Designing a minibinder against a bacterial S23 ribosomal protein

The binder covers a helical surface of a bacterial S23 ribosomal protein, where exposed phenylalanines and aliphatic side chains lie among charged and polar residues.

The target sequence: MVDYRNYTVWKKAHALVLDIYKTTRNLPSEEKFNLISQMNRAALSVPTNIVEGCGRETQKEFLRFLHISSGSAFELEYLILVCRDLKFIDIETSEELMRQIAEIKRMLFSLIQKIKSDL

The 93-residue starting binder: LDELSEFIYAQLHYLYAGALKVVDDDEVAKAFNDFYDAFDDAQKQIAKMRKKGLANDEKALKKLEKLFKKFEKKADKLEKLIEKVKKERAAAQ

The two are predicted to dock like this:
């Protein structure tokens, strides 16, 4: 087991969660059980799967949670595009969130590669 | 600018998904990092041009063209390598 707080990818994902909650707070209330709920869940899933993977007994289990985290980052990326196309968020906001997700995906790639090489 | 940004993010999405399936191959991992660096350079130039209103600036456009050419070259190399490794693993099963 490793301490998730030692991972820069976790720090970035945590910051992204906060930014997503700020963004979804401003979405139309009609989306409470749709886009707001889905975006907050996808955003939370990114760091929580890193944390859960760190608590597992094996590196193989850790890898599975890192792949789930990666999948949640893909989901969040799509939901941001939907919000932009529906004009719920402006292009500058969507671009900054997309940049943060891209950075997290790169870090997840590096971490997954490192863990796989240690198997 | 928006169309180019959408294109490079779409390429990142596609190639990241593909590279992740063969992430344990050292050549794929290196090629992905090279591709990501080219992506990062291109997206930063686009963001800078949007923020400073340089969409029609000749020097900024020329720099973007060079960065985009490098991005396309790295993307093509990575895609071909992913396909090669996937075919090699399928044949070994």

Two binder helices and their connecting loop face the target. Helix 1 runs from the target's R84 past F74 to F109, the loop sits by I112 and K116, and helix 2 returns past R106 and A102. All complexes here are modelled, and every binding outcome is a prediction drawn from them. Each mutant is compared with the parent, the best design so far.

A17F/A47V makes the modelled interaction stronger. On helix 1, A17 hardly reaches the target's F74, while the new ring rests against both F74 and S70. On helix 2, valine reaches the target's E95, where alanine had no steady partner. Some helix 1 contacts are lost, but the added packing plausibly outweighs them. Both replacements go into the parent.

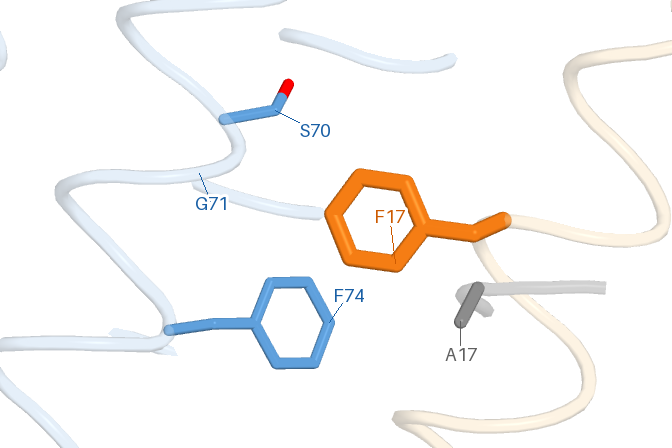
A17F beside the target's S70, G71 and F74, with the old side chain gray, the new one orange and target residues blue. Dashes in these pictures mark polar contacts in a single prediction; the text goes by what most predictions agree on, which may be fewer bonds.

With Y16F/K21R, both on helix 1, the binder is far less likely to bind, by the model. Phenylalanine keeps the tyrosine's packing but loses its hydrogen bonds to the target's S70 and the backbone of K105 and F109. Position 21 only grazes the target's K116 either way, so the missing hydroxyl is the likelier cause.

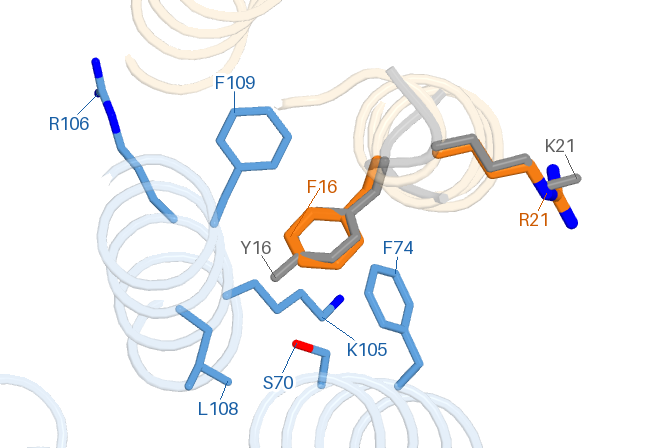
Y16F/K21R, with the target's S70, F74, K105 and F109.

E6A/L20A weakens the modelled interaction greatly. Alanine at 6 gives up a salt bridge to the target's R84. At the other end of helix 1, alanine at 20 still touches the target's F109 but no longer reaches I112. Either loss could matter.

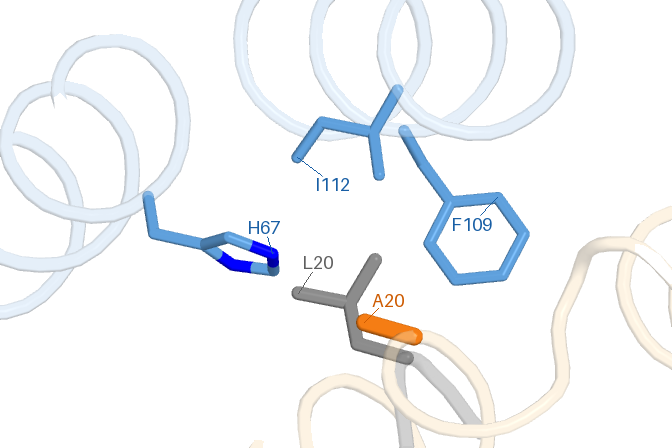
L20A near the target's H67, F109 and I112.

L20Y/Y36F is also much less likely to bind, by the model. In the parent, L20 lies against the target's F109 and I112, while Y36 on helix 2 leans on R106 and hydrogen-bonds to the backbone of A102. The mutant cannot be placed reliably, so its contacts offer no explanation.

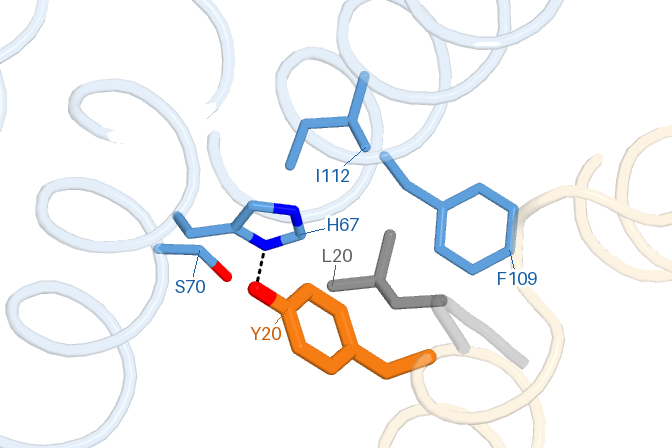
L20Y with the target's H67, S70, F109 and I112.

For L12A/V47H, the modelled interaction is far weaker. L12 on helix 1 makes only glancing contact, and alanine makes less. Histidine at 47 gains a hydrogen bond to the target's E95, but binder R50 loses its packing there and E6 loses its salt bridge to the target's R84. A small shift of the binder may cost more than the new bond returns.

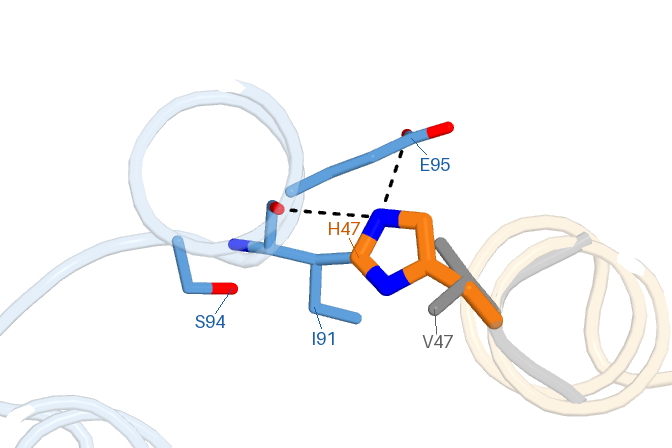
V47H near the target's I91, S94 and E95, with the old binder laid onto the new pose.

E6N/F17L/D40S leaves the binder far less likely to bind, by the model. Asparagine reduces the salt bridge with the target's R84 to a hydrogen bond, leucine keeps the target's F74 but loses S70, and serine on helix 2 drops a salt bridge to the target's R106. Removing two acids that face arginines probably hurts, though the smaller side chain at 17 may share the blame.

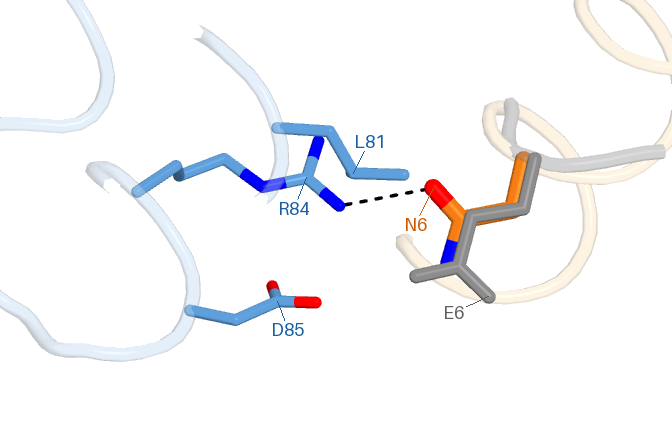
E6N beside the target's L81, R84 and D85.

D2E/E6D/K44D strengthens the modelled interaction. Near the start of helix 1, the longer E2 now forms a salt bridge with the target's R84. The shorter D6 keeps its own bridge and no longer sits close to the target's D85, although E2 now does. Position 44 on helix 2 has no steady contact before or after. Two acids on one arginine is a plausible explanation, and all three replacements are carried forward.

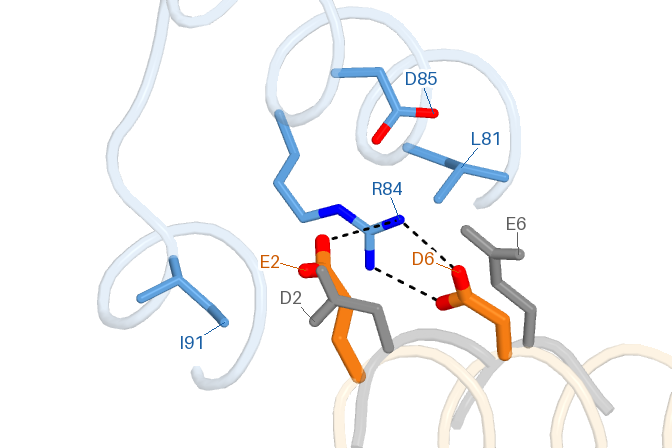
E6D and D2E around the target's L81, R84, D85 and I91.

A19L/Y36F gives a much weaker modelled interaction. Leucine on helix 1 touches the target's F109, as alanine did. Phenylalanine at 36 packs against the target's A102 and R106 but cannot hydrogen-bond to the A102 backbone. That lost bond may matter, as may the extra bulk at 19.

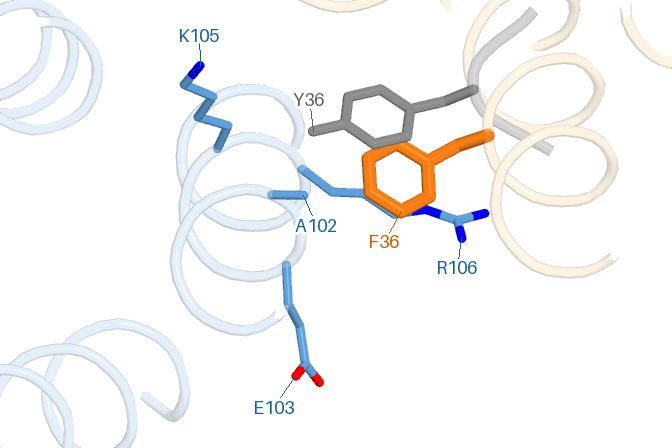
Y36F among the target's A102, E103, K105 and R106.

By the model, Y16E/D24V is far less likely to bind. It removes a tyrosine that packs against the target's S70, F74, K105 and F109, along with a loop aspartate that only brushes K116. No dependable pose emerges, but the parent's contacts make the tyrosine the main suspect.

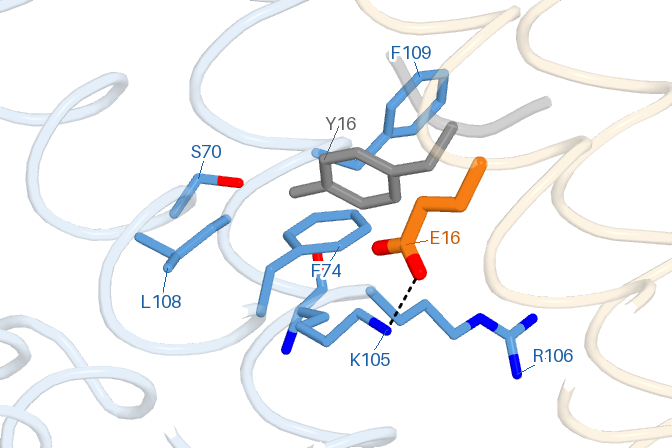
Y16E with the target's S70, F74, K105 and F109.

H13R leaves the modelled interaction about the same. Both side chains rest on the target's F74 from helix 1, suggesting that either can cover the ring. Binder L20 also picks up the target's H67, but the parent keeps its histidine.

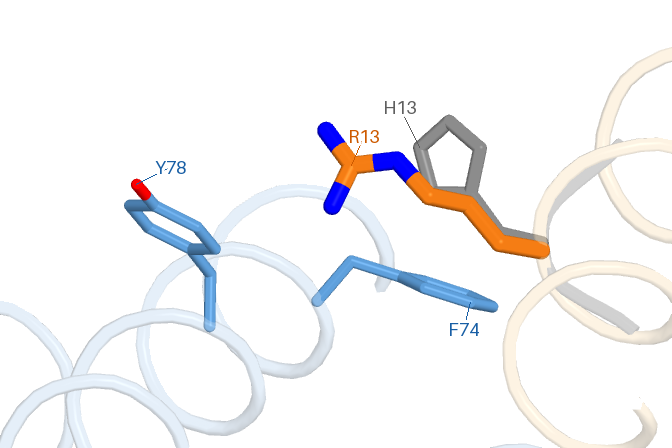
H13R beside the target's F74 and Y78.

A29V makes the binder more likely to bind, by the model. Early in helix 2, both alanine and valine touch the target's Q113, so no new partner explains the gain. Valine's two extra methyl groups may simply fill the space better. This mutant becomes the parent.

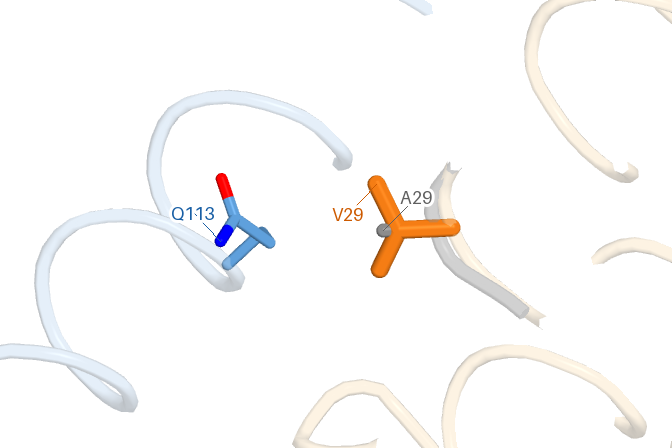
A29V next to the target's Q113.

The modelled interaction gets weaker with V23E/V47R. In the loop, V23 nestles against the target's F109, Q113 and K116, whereas glutamate hardly meets Q113. Arginine at 47 leaves the target's E95 and lies against R99. A charged group probably suits the loop's hydrophobic contact poorly, and pairing two arginines may add to the cost.

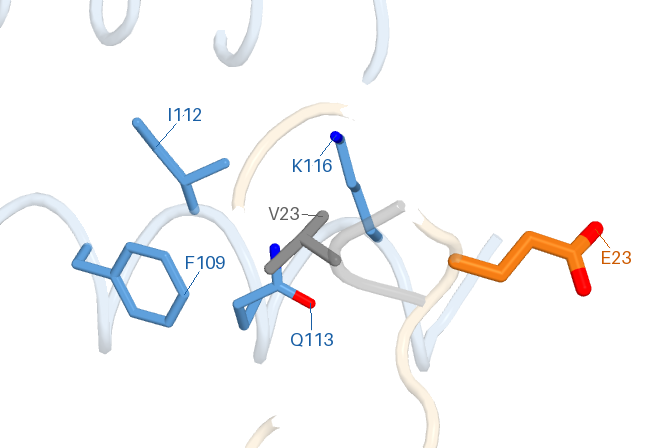
V23E near the target's F109, I112, Q113 and K116.

D24E/R50A is about as likely to bind as the parent, by the model. Glutamate loosens the loop's contact with the target's K116. Alanine on helix 2 still touches the target's I91 but loses the salt bridge to E95, which now hydrogen-bonds to binder S5. The bridge seems dispensable, or is compensated. The parent stays as it is.

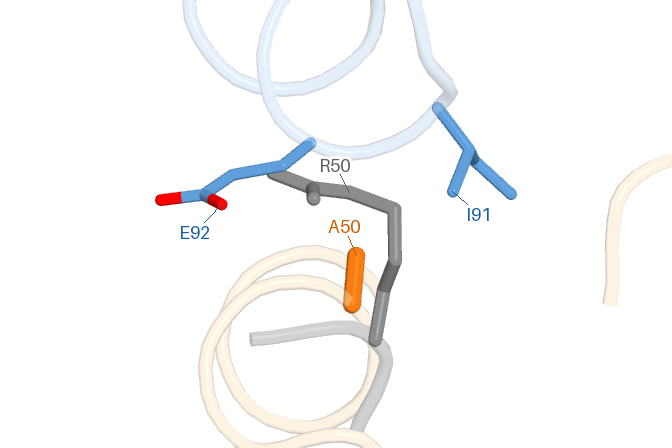
R50A by the target's I91 and E92, with the old binder laid onto the new pose.

Y16E/L20Y/V23I makes the modelled interaction far weaker. Glutamate at 16 forms a salt bridge with the target's K105 but loses the tyrosine's hydrogen bonds and its packing on S70 and F109. Tyrosine at 20 takes over hydrogen bonds to the target's S70 and F109 backbone, and isoleucine at 23 adds contact with I112. These gains apparently cannot make up for losing the ring at 16, though the bulkier neighbours may carry their own cost.

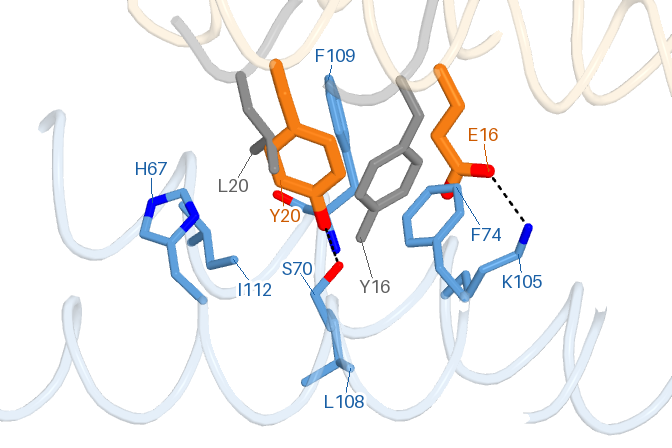
Y16E and L20Y among the target's H67, S70, F74, K105, F109 and I112.

With Y36K/V47H, binding is much less likely, by the model. Both replacements are on helix 2, where the parent's tyrosine meets the target's A102 and R106 and its valine meets E95. The mutant's position is too uncertain to read contacts from, though lysine would bring a positive charge near the target's R106.

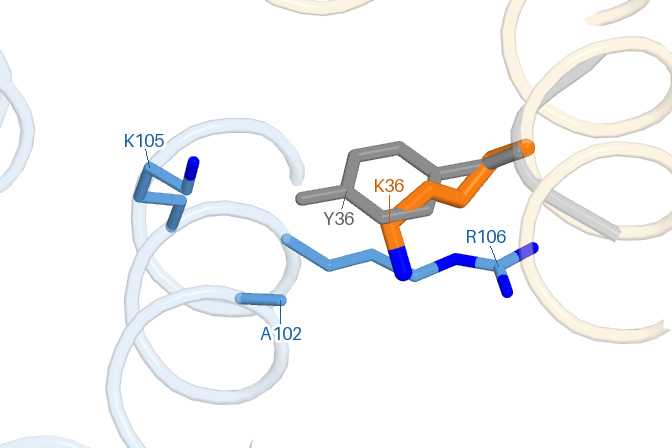
Y36K by the target's A102, K105 and R106, with the mutant laid onto the earlier design's pose.

A19L/D24W sharply weakens the modelled interaction. In the parent, A19 touches the target's F109 and D24 touches K116. Both new side chains are much larger and may crowd this end of the interface, but without a trustworthy pose that remains a guess.

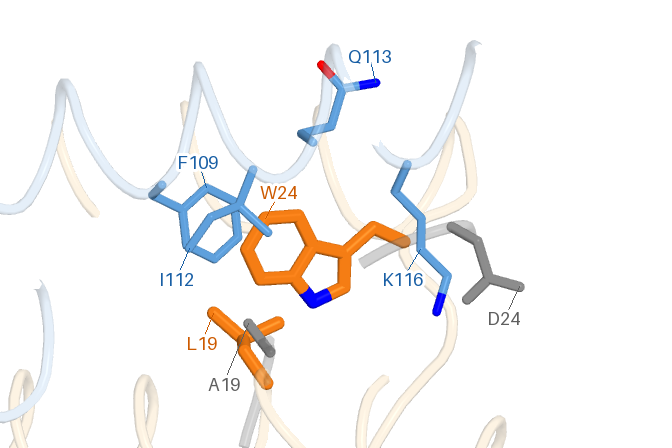
D24W and A19L near the target's F109, I112, Q113 and K116, with the mutant laid onto the earlier design's pose.

The best design overall carries D2E/E6D/A17F/A29V/K44D/A47V. By the model, it is far more likely to bind than the starting binder, and its interface is predicted with confidence.

Its sequence: LEELSDFIYAQLHYLYFGALKVVDDDEVVKAFNDFYDAFDDAQDQIVKMRKKGLANDEKALKKLEKLFKKFEKKADKLEKLIEKVKKERAAAQ

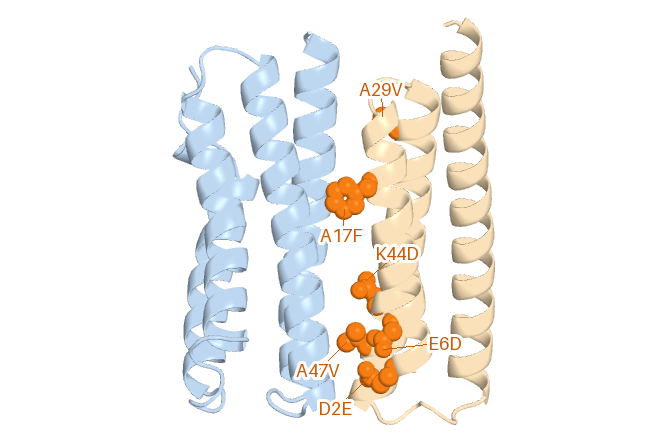
The final complex, with the target pale blue, the binder pale orange and side chains that differ from the start as orange spheres.

The predictions favor a binder that covers the target's F74 and F109 and anchors that packing with hydrogen bonds. Binder Y16 is central, touching both rings while bonding to the target's S70 and backbone, and Y36 makes a similar backbone bond at the target's A102. Around them, the favored binder has phenylalanine at 17, a small residue at 19, leucine at 20 and valine at 23, 29 and 47. Acids at binder positions 2 and 6 pair with the target's R84, and those at 37 and 40 with R106. Binder position 13 accepts histidine or arginine, and the salt bridge from R50 appears optional.

The predictions argue against replacing either tyrosine, even with phenylalanine, removing the acids at 6 and 40, enlarging 19, shrinking or enlarging 20, charging 23, or putting histidine or arginine at 47. Those warnings all come from combined replacements, so each is an inference. Of the individual gains, only valine at 29 is shown on its own.